Scientist: The target is a flavin reductase from Actinomycetes: MSRHGVPPVAVGPKMPSEHLPLRPLWLCRRCGQPWPCGAAKLALLAEYREVPVSLFLYLASCLHDAIDDLHRLNPSVTGSAAELFDRFLGWPARVACPPRA

The starting design is a 94-residue minibinder: ESLEKGLKRFFDIVDFFMDSGESDWLGLLIVAIKLLKKARIFIKESGDKKLKKAVKDFLKRLKKKHGKRFEKNFKKLDKKIKKDYEEVEKKVFA

This is the structural model for those sequences.
């Protein structure tokens, strides 16, 4: 019973963490915080540490989908798009964007 | 921060990678077009002239600075993404 009775913590393929986004609200599947949560950020930085453009493309694709999802839920919400840009792309941008100044 | 500022930052990062000899140029173009489509919706709803200018400036840079690679990669895009780009360009310069 113990093997069958314990819901498995979903550990997907090597690159996905348990802290995956739950659409359309874009909450973390595991902790319920807005995705990417702290744990998701750490996992993404570790996974993509040698391929910063790939992290940028992934997060930009997520941002595209999140804007789409929120627009479907509430078409008049333009202010939240600025928050989404910062939420998805603001945190790794200093690492992924080489110094210009 | 403002949506215009966030979008400019996104465009600057795309431009940097396009300039750096990055091999996934097509991926950068695809993502840029997808977010340009969203930006056009926000311009239409808000009337934000700074946001519109930021989109115009990026489109001009794509064609002028990156023109040869843009044309080569644009031909590789699927029909829907080509159409999305053309609609953004039409609406922003109208």
């Amino acid at each position: 019973m113990s093997r069958h009775g314990v819901p498995p913590v979903a550990v997907g393929p090597k690159m996905p963490s348990e802290h995956l986004p739950l659409r359309p609200l874009w909450l973390c599947r595991r902790c319920g915080q807005p995705w990417p949560c702290g744990a998701a950020k750490l996992a993404l930085l570790a996974e993509y540490r040698e391929v910063p453009v790939s992290l940028f493309l992934y997060l930009a694709s997520c941002l595209h989908d999140a804007i789409d999802d929120l627009h479907r839920l509430n078409p008049s919400v333009t202010g939240s798009a600025a928050e989404l840009f910062d939420r998805f792309l603001g945190w790794p941008a200093r690492v992924a964007c080489p110094p210009r100044a | 921060e403002s949506l215009e500022k966030g979008l400019k930052r996104f465009f600057d990062i795309v431009d940097f990678f396009m300039d750096s000899g990055e091999s996934d140029w097509l991926g950068l173009l695809i993502v840029a077009i997808k977010l340009l489509k969203k930006a056009r919706i926000f311009i239409k709803e808000s009337g934000d002239k700074k946001l519109k200018k930021a989109v115009k400036d990026f489109l001009k840079r794509l064609k002028k600075k990156h023109g040869k690679r843009f044309e080569k990669n644009f031909k590789k895009l699927d029909k829907k993404i080509k159409k999305d780009y053309e609609e953004v360009e039409k609406k922003v310069f109208a």

How does it sit on the target?

Colleague: It has no placement that can be trusted. All the structures and outcomes here are computed rather than measured, so they may be mistaken.

Scientist: In the first trial, how does histidine in place of Lys38, in the binder's second helix, alter recognition of the target?

Colleague: Predicted recognition improves, and the swap stays. The binder now has a defined position, with His38 hydrogen bonding to target His64 and resting against Ile67 and Asp68. A compact polar ring may suit this patch better than a long, flexible lysine.

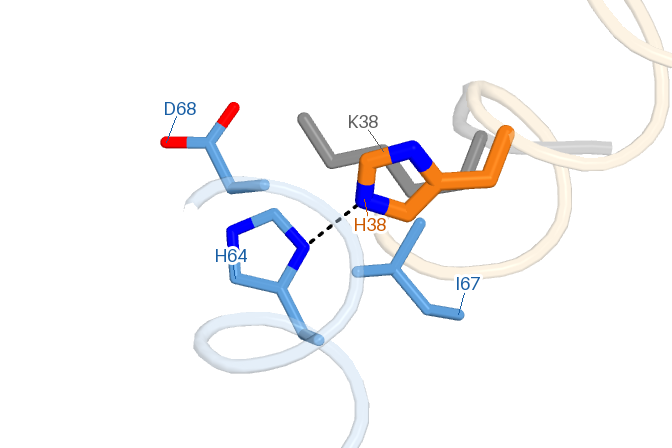
Histidine in place of Lys38, with the old side chain gray, the new one orange, and target His64, Ile67 and Asp68 blue. The close-ups each come from a single predicted structure, whose polar contacts are dashed; some don't hold up in repeat predictions, and the text doesn't count them.

Scientist: Does valine in place of His38 raise, lower or preserve predicted binding?

Colleague: It lowers predicted binding sharply, so histidine stays. The binder's placement becomes uncertain again, perhaps because valine cannot supply the hydrogen bond to target His64.

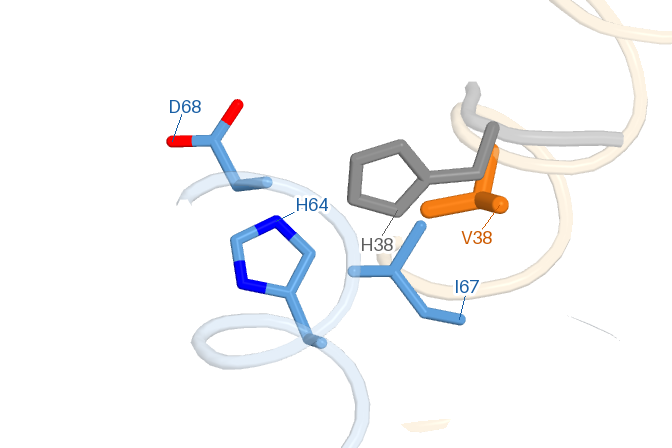
Valine in place of His38, with target His64, Ile67 and Asp68.

Scientist: Leucine in place of Phe42, in the second helix: keep or toss?

Colleague: Toss; modelled binding is far worse. Phe42 lies against target Ile67, Thr78 and Ala81, whereas leucine leaves the binder with no reliable position. The smaller side chain probably fills that space poorly.

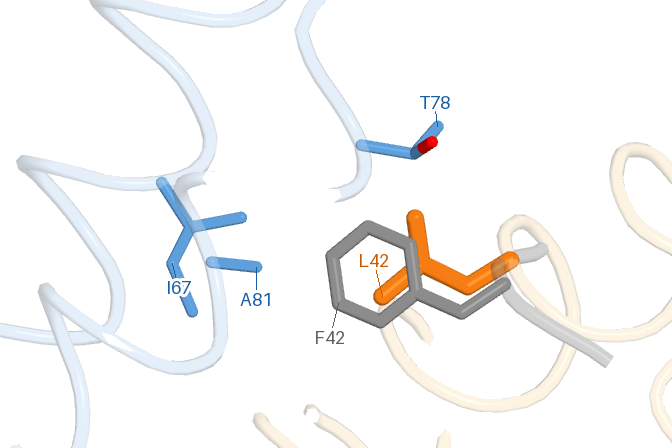
Leucine in place of Phe42, with target Ile67, Thr78 and Ala81.

Scientist: With glycine in place of Leu35, in the same helix, is affinity expected to fall or rise against the best design so far?

Colleague: It gains a great deal of predicted affinity, and the swap is carried forward. Leu35 touches target Leu63, His64 and Phe85, while glycine only grazes His64. However, binder Phe10 now reaches target His64, His38 hydrogen bonds to target Asp68, and Phe42 meets target Phe85. Removing bulk seems to let the other side chains settle in.

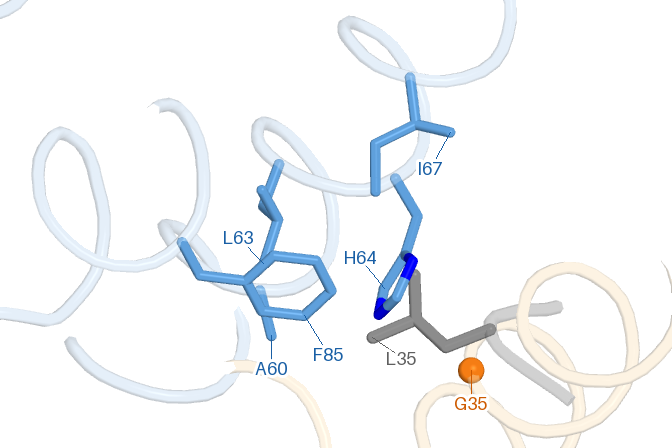
Glycine in place of Leu35, with target Ala60, Leu63, His64, Ile67 and Phe85.

Scientist: What verdict would you give asparagine in place of Glu22, in a binder loop?

Colleague: Neutral; computed binding is flat, and Glu22 remains. Asparagine gives up glutamate's contact with target Val53, which apparently matters little.

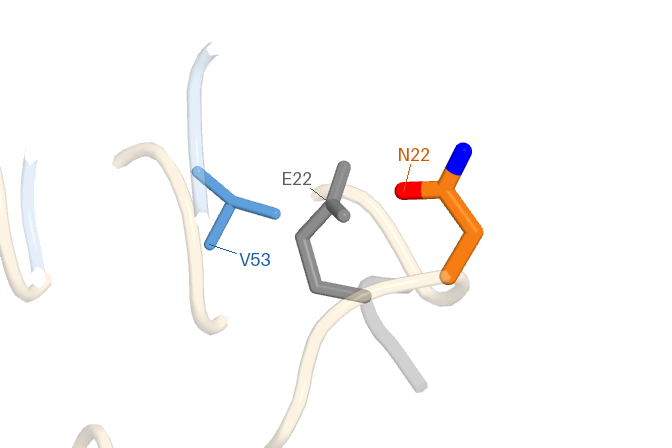
Asparagine in place of Glu22, with target Val53.

Scientist: Is binding predicted to be better with tyrosine in place of Phe10, in the first helix, and arginine in place of Lys37, in the second?

Colleague: Yes, it is predicted to be better, and both are kept. Tyr10 retains the contacts with target Phe56, His64, Phe85 and Leu89, adding Ala60 and a hydrogen bond to His64. Arg37 forms a salt bridge with target Asp68, where lysine has no lasting partner. Elsewhere, binder Ile13 meets target Val95, His38 leans on target Asp68, and Val31 gains a backbone hydrogen bond with target His64. Neither swap can be credited alone.

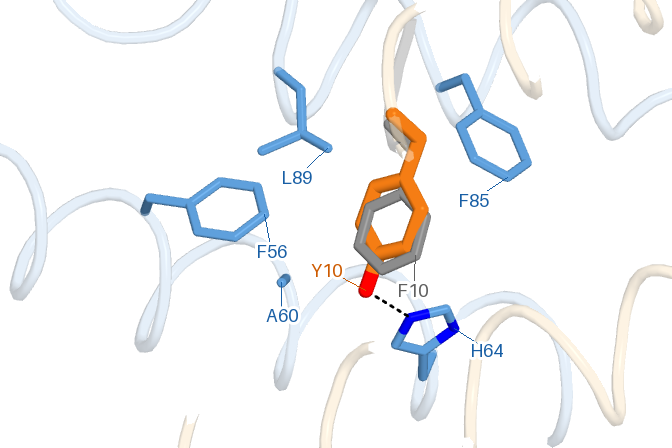
Tyrosine in place of Phe10, with target Phe56, Ala60, His64, Phe85 and Leu89.

Scientist: How does leucine in place of Ile41, in the second helix, alter recognition?

Colleague: Predicted recognition is essentially unchanged, so Ile41 stays. Both touch target His71. Leucine also reaches target Val77, while binder Phe42 loses target Thr78. Either hydrophobic shape seems to serve.

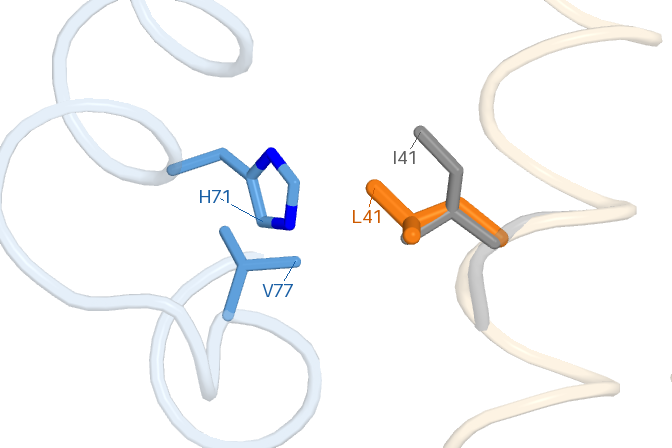
Leucine in place of Ile41, with target His71 and Val77.

Scientist: Does threonine in place of Ser2, in the binder's opening loop, raise, lower or preserve modelled binding?

Colleague: It preserves modelled binding, and Ser2 stays. Either residue merely brushes target Ala82, so there is probably little to gain or lose.

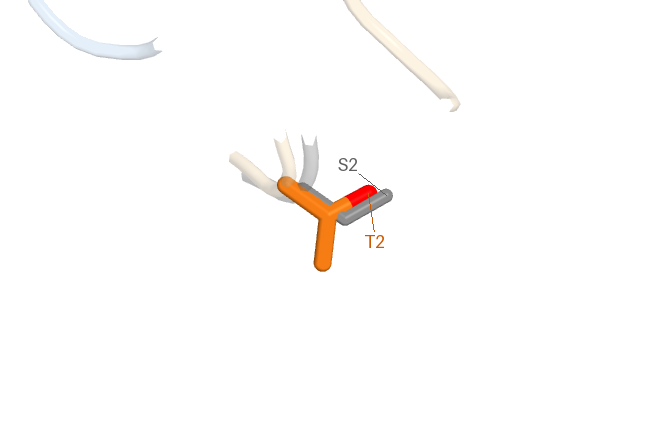
Threonine in place of Ser2, with no target residue near enough to be drawn.

Scientist: Lysine in place of Leu7, in the first helix: keep or toss?

Colleague: Toss; predicted binding worsens greatly. Lysine still touches target Phe85, but binder Leu3, Ile13 and Phe17 lose target Phe85, Val95 and Pro52, respectively. A charge on this hydrophobic face may unsettle the whole helix.

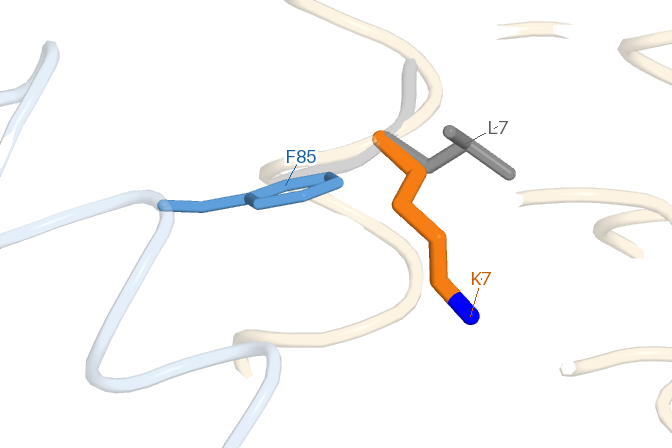
Lysine in place of Leu7, with target Phe85.

Scientist: Does the trial with threonine in place of Ile41 and serine in place of Glu45, both in the second helix, lose or gain predicted affinity?

Colleague: It loses predicted affinity, so neither is adopted. Ile41 touches target His71, and Glu45 hydrogen bonds to target His71, Ser76 and Thr78 and to the backbone of Val77 and Thr78. Neither replacement holds a contact, perhaps for lack of reach. Binder Ile13, Phe16 and His38 also cease to rest against target Val95, Pro98 and Asp68, respectively. The two swaps' effects cannot be separated.

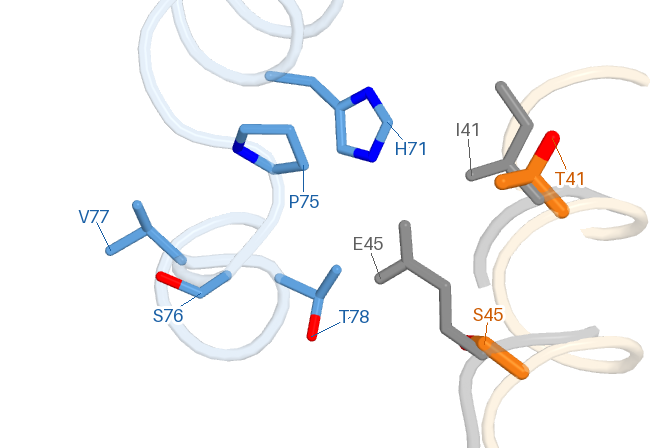
Threonine in place of Ile41 and serine in place of Glu45, with target His71, Pro75, Ser76, Val77 and Thr78.

Scientist: What is your verdict on aspartate in place of Ile13, in the first helix?

Colleague: Neutral; expected binding is flat, and Ile13 remains. Aspartate keeps target Phe56 but loses Val95, and binder Phe16 loses target Pro98. Those two contacts appear dispensable.

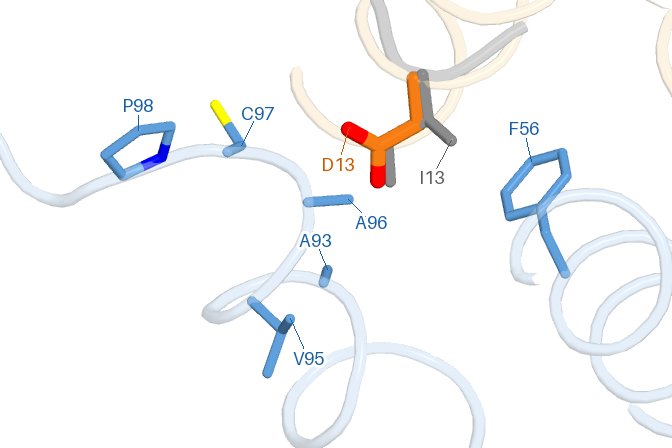
Aspartate in place of Ile13, with target residues including Phe56, Val95 and Pro98.

Scientist: Is the binder expected to bind better with asparagine in place of His38?

Colleague: No, the prediction is worse, and His38 stays. Asparagine keeps the hydrogen bond to target His64 and the contact with Ile67, but loses the bond to Asp68 and the close fit against His64 and Asp68. Binder Tyr10 gains target Leu63, while Ile13, Val31 and Ile41 lose their links to target Val95, His64 and His71. Together with lysine and valine, this suggests that the site favours both histidine's ring and its hydrogen bonding to two partners.

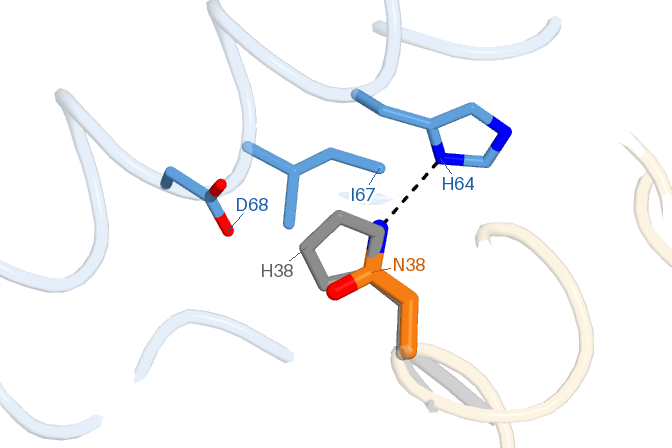
Asparagine in place of His38, with target His64, Ile67 and Asp68.

Scientist: How does histidine in place of Phe42 alter recognition?

Colleague: Modelled recognition worsens greatly, so Phe42 stays. In the best design so far, it nestles among target Ile67, Val77, Thr78, Ala81 and Phe85, whereas histidine holds on to none. Given the leucine result, neither a ring nor hydrophobicity alone seems enough.

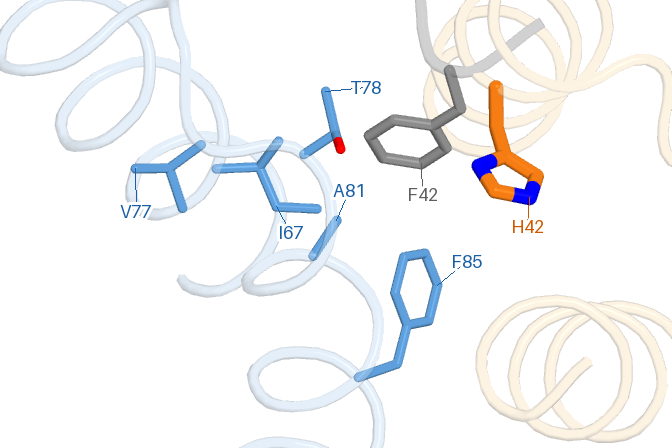
Histidine in place of Phe42, with target Ile67, Val77, Thr78, Ala81 and Phe85.

Scientist: Does glutamate in place of Arg9, in the first helix, raise, lower or preserve computed binding?

Colleague: It preserves computed binding, and Arg9 remains. Arginine only skims target Asp86 and Ala96, and glutamate has no regular partner, which may be why reversing the charge is tolerated. Binder Ile13, Phe16 and Phe17 lose target Val95, Pro98 and Pro52 at no evident cost.

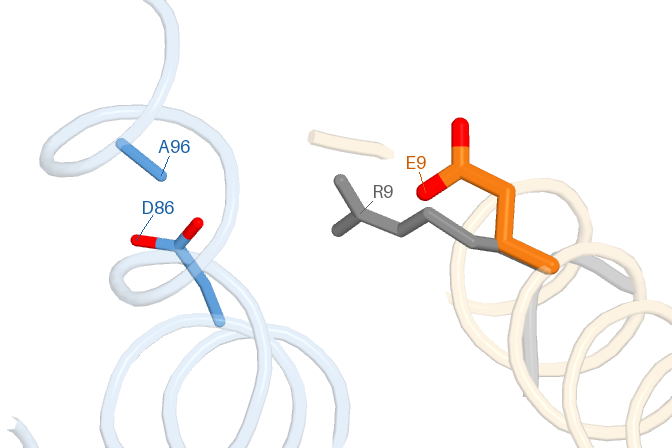
Glutamate in place of Arg9, with target Asp86 and Ala96.

Scientist: Phenylalanine in place of Tyr10 and leucine in place of Phe16, both in the first helix: keep or toss?

Colleague: Toss; predicted binding worsens. Position 10 loses target Ala60 and, lacking the hydroxyl, its hydrogen bond to target His64. Leu16 gives up the contacts with target Pro98 and Pro99. Binder Ile13, Phe17 and Val31 also lose their links to target Val95, Pro52 and His64. This fits a useful role for the hydroxyl, but either swap could be responsible.

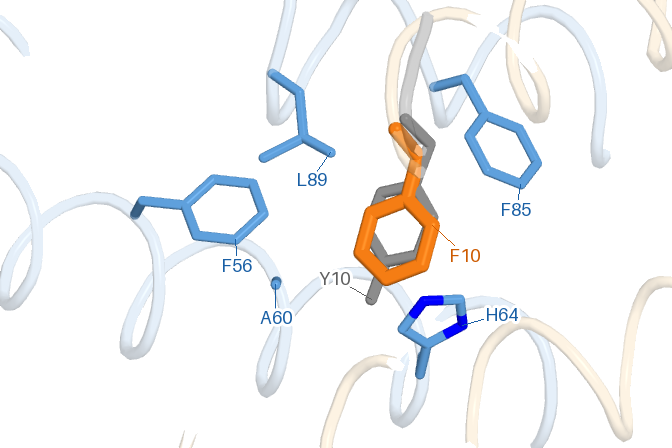
Phenylalanine in place of Tyr10, with target Phe56, Ala60, His64, Phe85 and Leu89.

Scientist: Does the variant with threonine in place of Lys34, in the second helix, lose or gain expected affinity?

Colleague: It loses a great deal of expected affinity, so Lys34 stays. Lysine lies against target His64; with threonine, the binder has no dependable placement. A short, branched side chain might miss that contact or weaken the helix, but the contacts don't settle the cause.

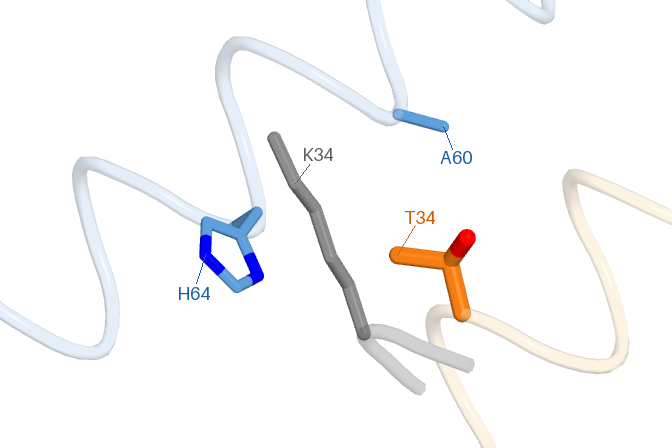
Threonine in place of Lys34, with target Ala60 and His64.

Scientist: What verdict would you give serine in place of Arg9?

Colleague: Neutral; predicted binding is flat, and Arg9 stays. The faint contacts with target Asp86 and Ala96 disappear, and binder Ile13 and Phe16 lose target Val95 and Pro98. As with glutamate, position 9 seems to contribute little.

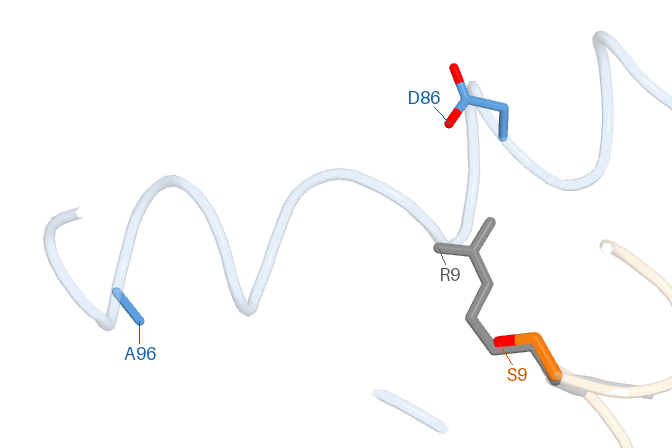
Serine in place of Arg9, with target Asp86 and Ala96.

Scientist: Which design is best overall?

Colleague: The one carrying Tyr10, Gly35, Arg37 and His38: ESLEKGLKRYFDIVDFFMDSGESDWLGLLIVAIKGLRHARIFIKESGDKKLKKAVKDFLKRLKKKHGKRFEKNFKKLDKKIKKDYEEVEKKVFA

It is predicted to bind far better than the start, with a confidently modelled interface.

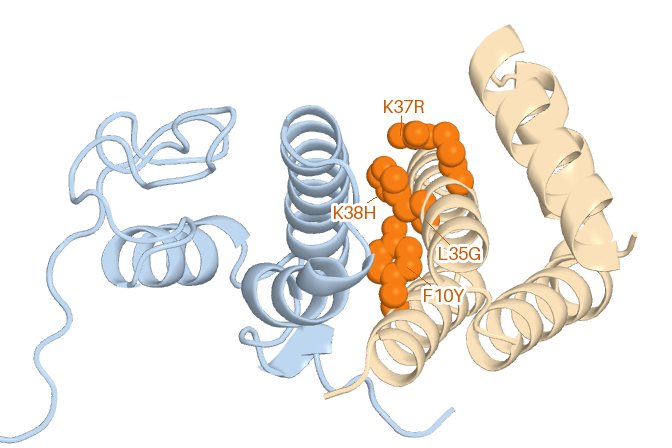
The final complex, with the target pale blue, the binder pale orange and the side chains that differ from the start as orange spheres.

Scientist: So what does this target want from a binder?

Colleague: The predictions favour two helices that cover its hydrophobic surface and offer polar partners to its His64 and Asp68. On the binder's second helix, that means histidine at 38 to bond with both, a large nonpolar ring at 42, tiny glycine at 35, and lysine rather than threonine at 34. On the first, they favour hydrophobic Leu7 against target Phe85.

Binder Tyr10 bonding to target His64, Arg37 pairing with target Asp68, Glu45 bonding around target Ser76 to Thr78, and hydrophobic residues at 16 and 41 also look useful, though that evidence comes from paired swaps. Binder positions 2, 9, 13 and 22 tolerate the changes tried.

The predictions argue against leucine's bulk at 35, a positive charge at 7, a smaller or more polar residue at 42, and giving up histidine at 38.